The site on this pyrophosphatase posed a problem of mixed chemistry. Its largely helical surface set aromatic and aliphatic side chains among acidic ones, with lysines and arginines close by. A binder had to cover the greasy parts without burying a charge that had no partner.

The target sequence was: MTLNEMAEQIEAVANRYAQEINITRDDDWYVFKLQEELGELTQKFLMMSNRARQKGFSPEEIRRQFEDEVADTFSLVVLLARHFKVDLETAVDRKWFKYLKE

The starting design, a 91-residue minibinder, was: SDEDEDKLFSIVVPIVLGIQNGFPYEVVREHAKKMAKYIFEIEKKNKEASEKAIKAIDKLFDKYSDEELKKMVKEGKILELSDEVEEFFNQ

Structure prediction before any mutation:
């Protein structure tokens, strides 16, 4: 599956979600949701490294929750990029992959 | 609820980052309140939780001076800040 194919499926999920809860995803939504997901990722990282309360979860459950937050964070970056018309492959090639060509 | 408390932690993270990066404190405060409205009122359809979160954020910024908040952030007290917001939220 290409990055663009994955982005289309992520968008379809997000659009269904927005319709179900009757919201409009404006410019601010993408930034606030990304910050929310990053906060949740941070929390699971602290739990997984035993720096925050385990809340009755096993280490295996916490690891799965961390993986889910990584997926959420990635998906929100993809959604934000799509909304603001950022070509992720081009931007990543320009900013990151240029170092591979040296 | 545990879910509400997790969402409050997510709001505290940008507060800490904003203070670390030297943004005006009123800008940080208003950003956090807008984020609370998006999370609780707009998405979760829970105006009561949104109002409680906004009041909790205001109480945090009212309780501590800018210098005190800066010191707590420099000392890495994100969990303590989050616990305070949760306490205010549950009042």

All structures and outcomes here came from a structure prediction model rather than from measurement, and real binding may differ. Every mutation was in the binder, and each step was made on the running best and compared with it.

Step 1 combined D2→E, V13→H and P14→A in the first helix, and came out ahead in the prediction. The starting design had not been placed on the target with any confidence, but this one was. The binder's H13 lay against the target's L38, G39 and T42 and hydrogen-bonded to T42. Its E2 rested on the target's K55, and its A14 grazed the target's Q35. Removing a proline may have steadied the helix, though no mutation could be credited alone. All three were carried forward.

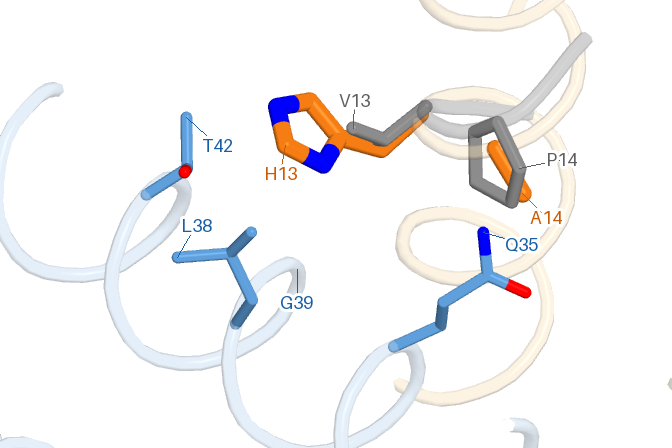
V13→H and P14→A beside the target's Q35, L38, G39 and T42, with old side chains in gray, new ones in orange and target residues in blue. Dashes in these pictures mark polar contacts in a single prediction; the discussion ignores those that don't recur across predictions.

Step 2 brought A14→L, E43→Q and D83→N, and the design was far less likely to bind, by the model. Its placement became uncertain. The binder's E43, in the second helix, had hydrogen-bonded to the target's Y17 and W29 and formed a salt bridge with its K33, which a neutral glutamine could not do. Leucine may also have crowded the target's Q35, while the binder's D83 had no lasting contact to lose. The set was dropped.

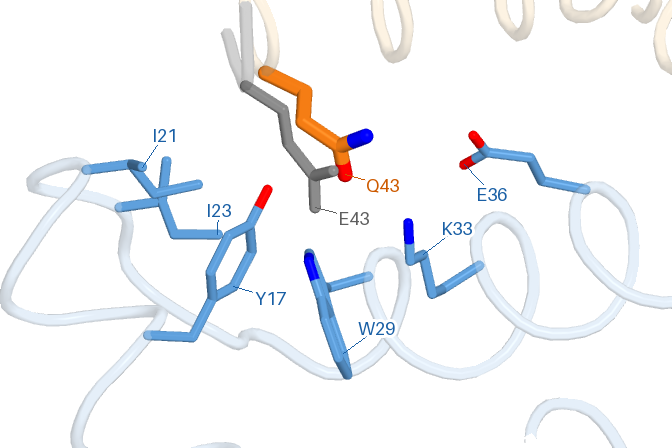
E43→Q with the target's Y17, I21, I23, W29, K33 and E36.

In step 3, F9→I alone put the design far behind in the prediction. The phenylalanine, on the first helix, had covered the target's G39, T42, Q43 and L46, and with isoleucine the model found no reliable arrangement. Hydrophobicity was evidently not enough. A glycine leaves a shallow hollow on a helix, which a flat ring probably covered better than a branched chain could.

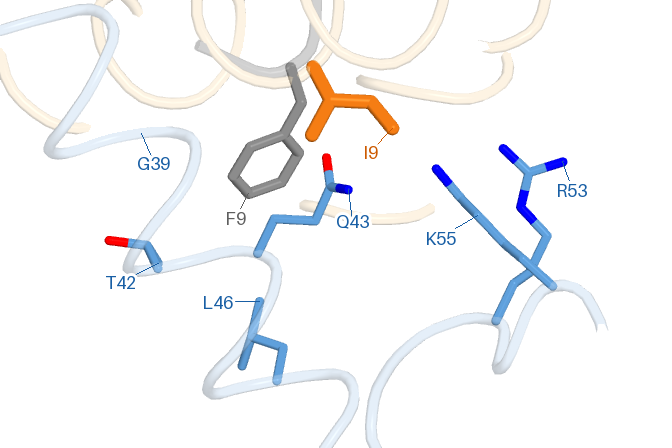
F9→I with the target's G39, T42, Q43, L46, R53 and K55.

Step 4, I78→L in the fifth helix, made the design more likely to bind, by the model. The isoleucine had made no consistent contact with the target, and the leucine only brushed the target's T42. So light a touch hardly explained the gain, although leucine's greater comfort in a helix may have helped. This became the running best.

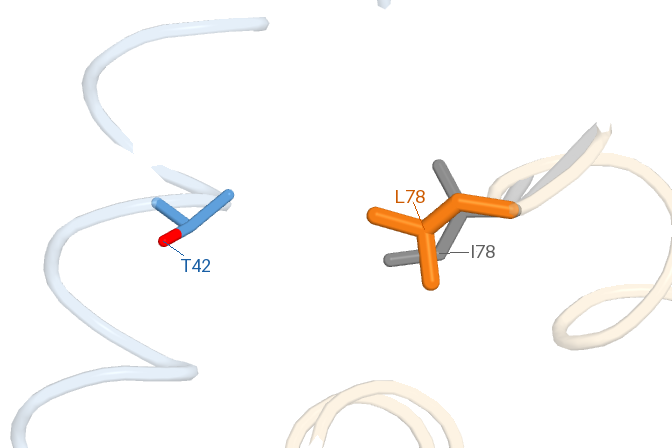
I78→L with the target's T42.

With F9→R in step 5, the prediction fell far behind. The ring's contacts with the target's G39, T42 and Q43 gave way to an uncertain placement. Arginine has a flat tip, but it is charged and flexible. Together with the isoleucine result, this suggested that the position needed a broad, nonpolar face.

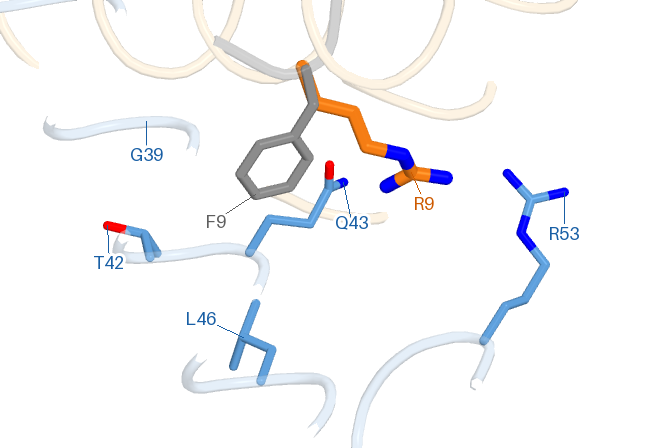
F9→R with the target's G39, T42, Q43, L46 and R53.

Step 6 joined S10→D, M35→I and Y38→K, and the model rated binding far less likely. The binder's S10 had hydrogen-bonded to the backbone of the target's E36 and E40. Aspartate kept the bond to E40 and reached the target's Q43, but brought a negative charge up to both glutamates. On the second helix, isoleucine only skimmed the target's F32 and Q35, where methionine had sat firmly. Lysine made a salt bridge with the target's D26 but gave up the tyrosine's contacts with the target's D28 and W29. The binder's K34 also slipped off the target's F32. Any of these could have contributed, and the set was discarded.

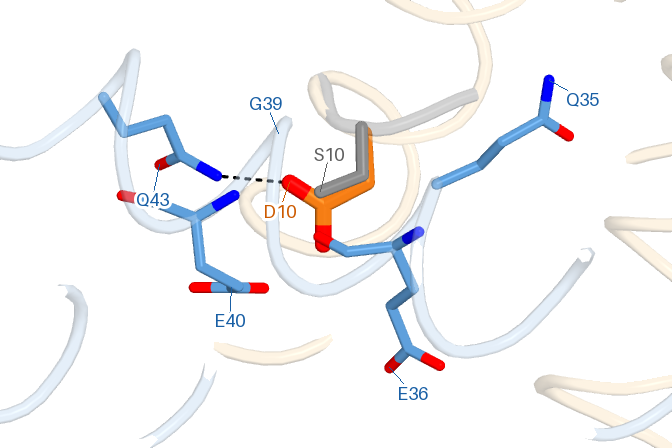
S10→D with the target's Q35, E36, G39, E40 and Q43.

E86→D, in step 7, left the prediction about level. The glutamate, on the fifth helix, had formed a salt bridge with the target's R53, and the shorter aspartate no longer held any contact. That pair apparently contributed little, as is common for salt bridges exposed to water. The running best kept E86.

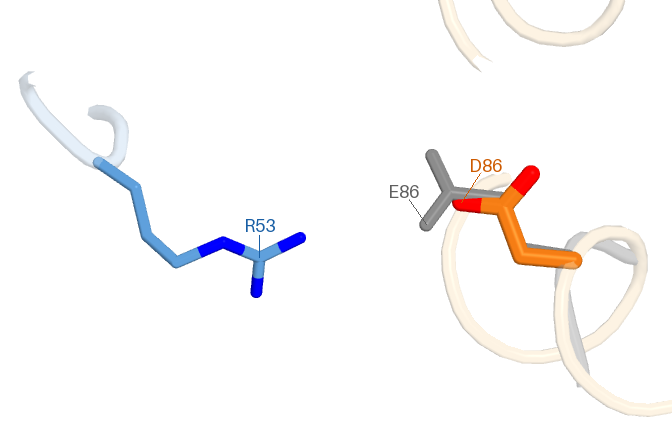
E86→D with the target's R53.

Step 8 tried E43→L, which came out behind in the prediction. Leucine leaned on the target's W29 and K33, but lost the hydrogen bonds to Y17 and W29, the salt bridge with K33 and the contacts with I21 and I23. It also removed a negative charge near the target's E36, evidently too little compensation. Despite its greasy surroundings, this spot seemed to want a polar partner.

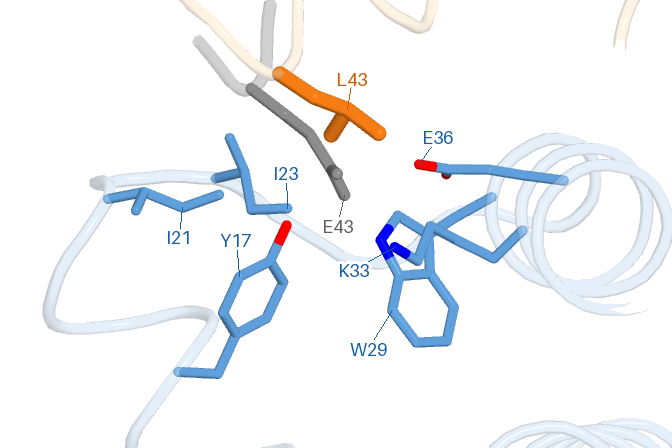
E43→L with the target's Y17, I21, I23, W29, K33 and E36.

Step 9 made Y38→V, E43→Y and L79→Y, leaving the design far less likely to bind in the model's view. No trustworthy complex emerged. The binder's Y38 had hydrogen-bonded to the target's D26 and lain across its D28, W29 and F32, a reach that valine could not match. The binder's E43 lost its charge, and its L79, which had rested on the target's L46 and A52, became bulkier. These effects could not be separated, and nothing was kept.

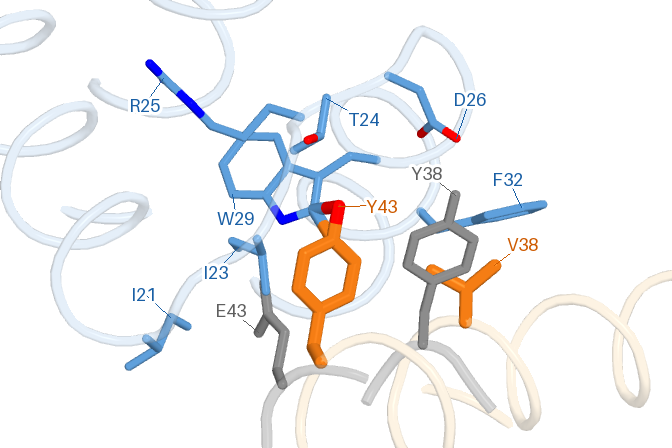
E43→Y and Y38→V with the target's I21, I23, T24, R25, D26, W29 and F32.

In step 10, E2→Y, K7→R and H13→T together came out behind in the prediction. Tyrosine made fuller contact with the target's K55 than glutamate had. Arginine, however, only grazed the target's E36, where lysine had formed salt bridges with E36 and E40. Threonine touched just the target's G39, whereas histidine had also reached L38 and T42. Elsewhere, the binder's E43 came away from the target's I23, and its L79 from the target's L46. The thinner contact along the first helix was a plausible cause.

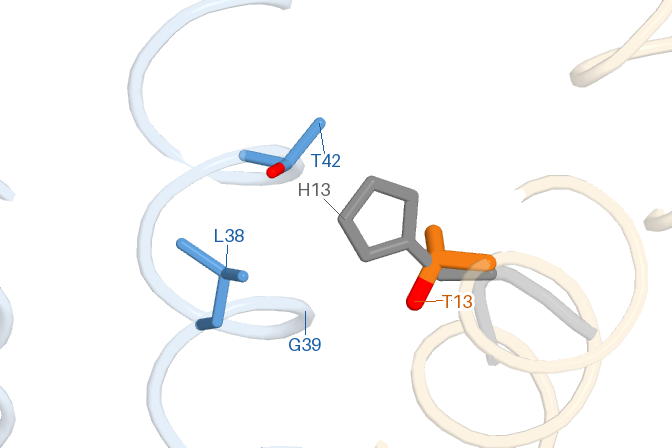
H13→T with the target's L38, G39 and T42.

A49→V, step 11, made no real difference to the predicted chance of binding. Neither residue at this third-helix position had any lasting contact with the target, so the added bulk presumably had nothing to act on. The alanine stayed.

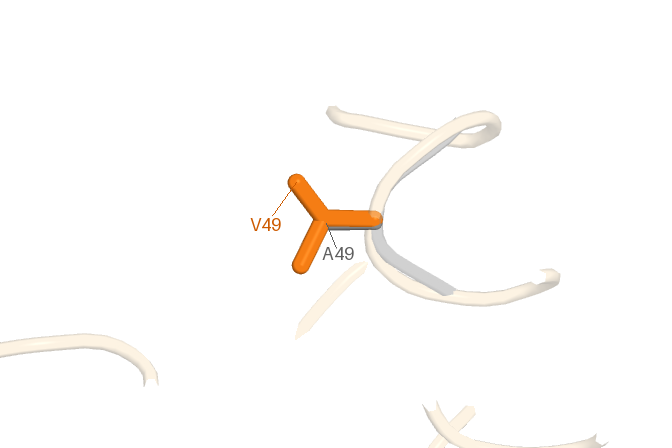
A49→V, with no target residue near enough to be drawn.

Step 12 tested K7→N, and the design became less likely to bind, by the model. The short, neutral asparagine only brushed the target's E36 and E40, losing the lysine's salt bridges. The binder's S10 also lost its bond to the backbone of the target's E40, and a new hydrogen bond from the binder's D6 to the target's Q43 did not make up the difference. Since arginine had not kept the bridges either, lysine's particular geometry probably mattered along with its charge.

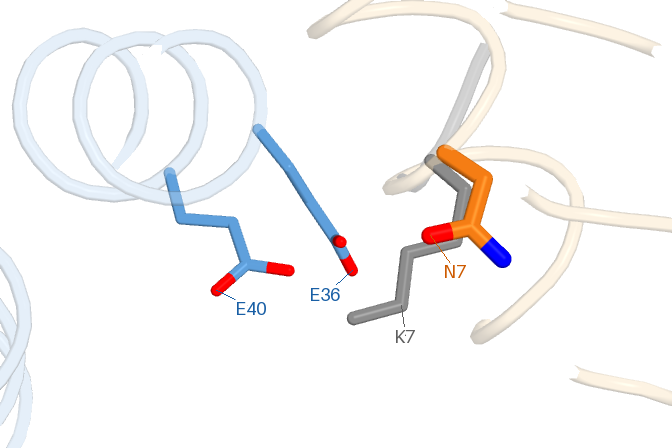
K7→N with the target's E36 and E40.

S10→Q followed in step 13 and landed far behind in the prediction. Glutamine touched the target's E36, G39 and E40 and hydrogen-bonded to its Q43, as did the binder's D6, but the serine's bonds to the target backbone were gone. The binder's F9, Y38 and E43 lost contact with the target's G39, W29 and I23, respectively. Because glutamine is neutral, size looked like the trouble: a larger residue here probably propped the helices apart, which may also have applied to aspartate.

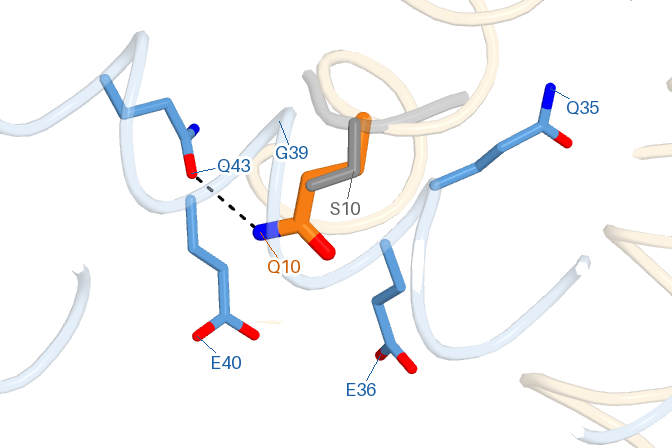
S10→Q with the target's Q35, E36, G39, E40 and Q43.

Step 14 reversed a charge with E43→R, and binding was predicted to be less likely. Arginine formed a salt bridge with the target's E36 and stayed against its I21, but now faced a like charge in the target's K33 and made no hydrogen bond to Y17 or W29. As with leucine, the loss suggested that the glutamate's network was worth more than relief from the nearby acid.

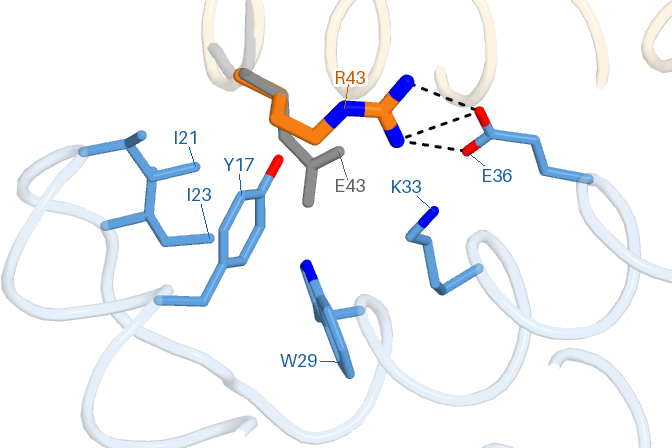
E43→R with the target's Y17, I21, I23, W29, K33 and E36.

Step 15 combined A14→S, H31→F and M35→D, and the result trailed far behind in the prediction. The model could no longer place the binder with confidence. The binder's H31, on the second helix, had touched the target's F32 and hydrogen-bonded to its Q35, a bond that phenylalanine could not make. Aspartate put a charge where methionine had lain on the target's F32, Q35 and E36. Serine altered only a glancing contact with that Q35, but the blame could not be assigned.

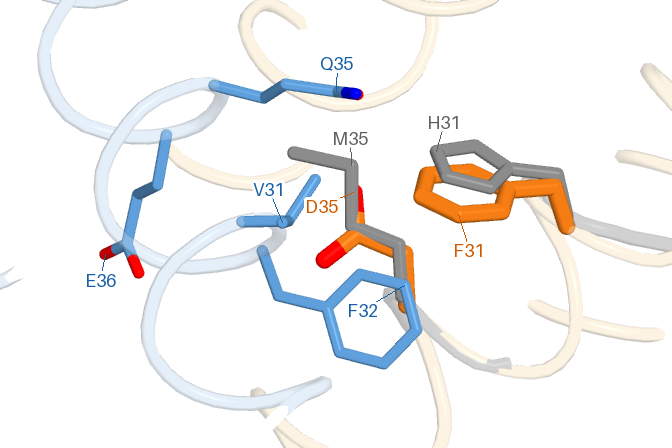
H31→F and M35→D with the target's V31, F32, Q35 and E36.

In step 16, M35→Q by itself made binding far less likely, by the model. The glutamine merely skimmed the target's F32, Q35 and E36, although the binder's D6 gained a hydrogen bond to the target's Q43. Glutamine is about as long as methionine, so the loss pointed to a need for nonpolar surface. The earlier isoleucine, nonpolar but shorter and branched, had also made poor contact, suggesting that reach counted too.

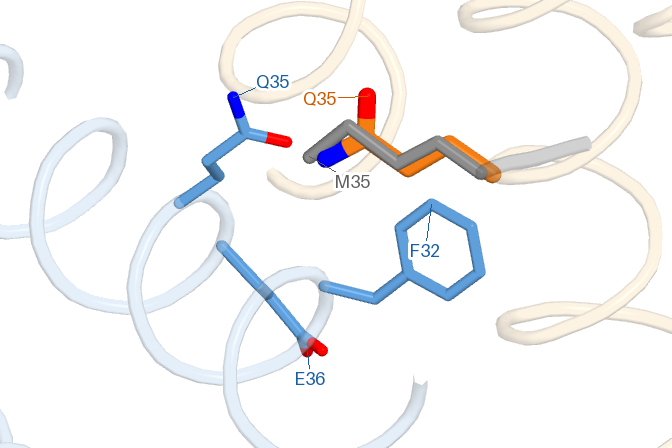
M35→Q with the target's F32, Q35 and E36.

Step 17, I42→M in the second helix, came out far ahead in the prediction. Isoleucine had only grazed the target's I23, whereas methionine settled against both I23 and W29. Its neighbors drew in as well, the binder's Y38 against the target's D26 and the binder's E43 against the target's W29. The longer, flexible chain probably filled a hydrophobic gap beside the tryptophan ring. This became the running best.

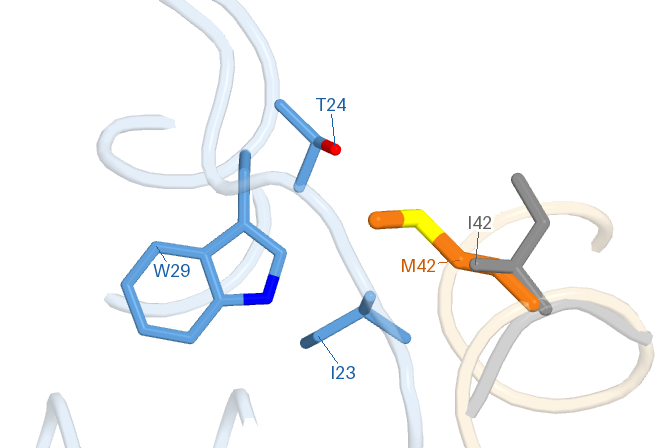
I42→M with the target's I23, T24 and W29.

Step 18 introduced S10→N, K34→R and I39→H, and the design was far less likely to bind, by the model. Its position on the target became unreliable. The binder's S10 had bonded to the target's backbone, its K34 had paired with the target's D28 while lying on F32, and its I39 had rested on the target's E36. Asparagine fitted the pattern of larger residues faring poorly at position 10, but the other mutations could have shared the blame. None was kept.

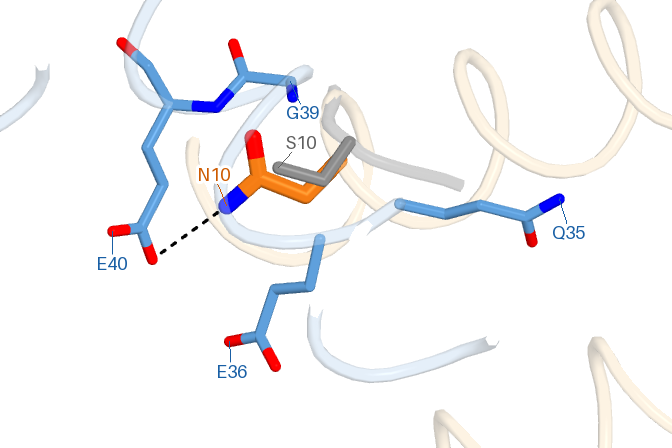
S10→N with the target's Q35, E36, G39 and E40.

The best design overall was the one from step 17, carrying D2→E, V13→H, P14→A, I78→L and I42→M. It stood far ahead of the start in the prediction, with a confidently modelled interface.

Its sequence was: SEEDEDKLFSIVHAIVLGIQNGFPYEVVREHAKKMAKYIFEMEKKNKEASEKAIKAIDKLFDKYSDEELKKMVKEGKLLELSDEVEEFFNQ

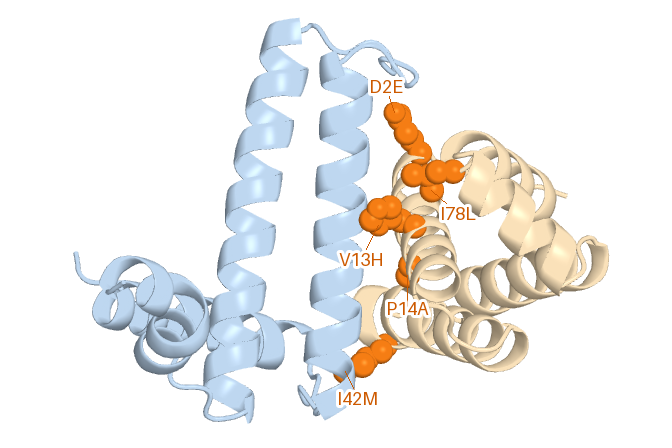
The whole final complex, with the target in pale blue, the binder in pale orange and the side chains that differ from the start as orange spheres.

The predictions favored an interface carried by the binder's first two helices. On the first, they favored a flat aromatic at position 9 over the target's G39, a small serine at 10 bonding to the target's backbone, and a lysine at 7 paired with the target's E36 and E40. Histidine at 13 and alanine at 14 belonged to the favored design, though neither was tested alone.

On the second helix, the model preferred long, flexible, nonpolar methionines at 35, against the target's F32, and at 42, against its I23 and W29. It wanted glutamate at 43 to meet the target's Y17, W29 and K33. The binder's H31, K34 and Y38 added both polar bonds and contact with the target's aromatic rings, but were only ever changed in combination. Leucine at 78 was favored for unclear reasons, while the changes at 49 and 86 mattered little.

The things to avoid, by these predictions, were extra bulk at binder position 10, a branched or charged replacement at 9, a polar side chain at 35, and the loss of the charges that paired positions 7 and 43 with the target.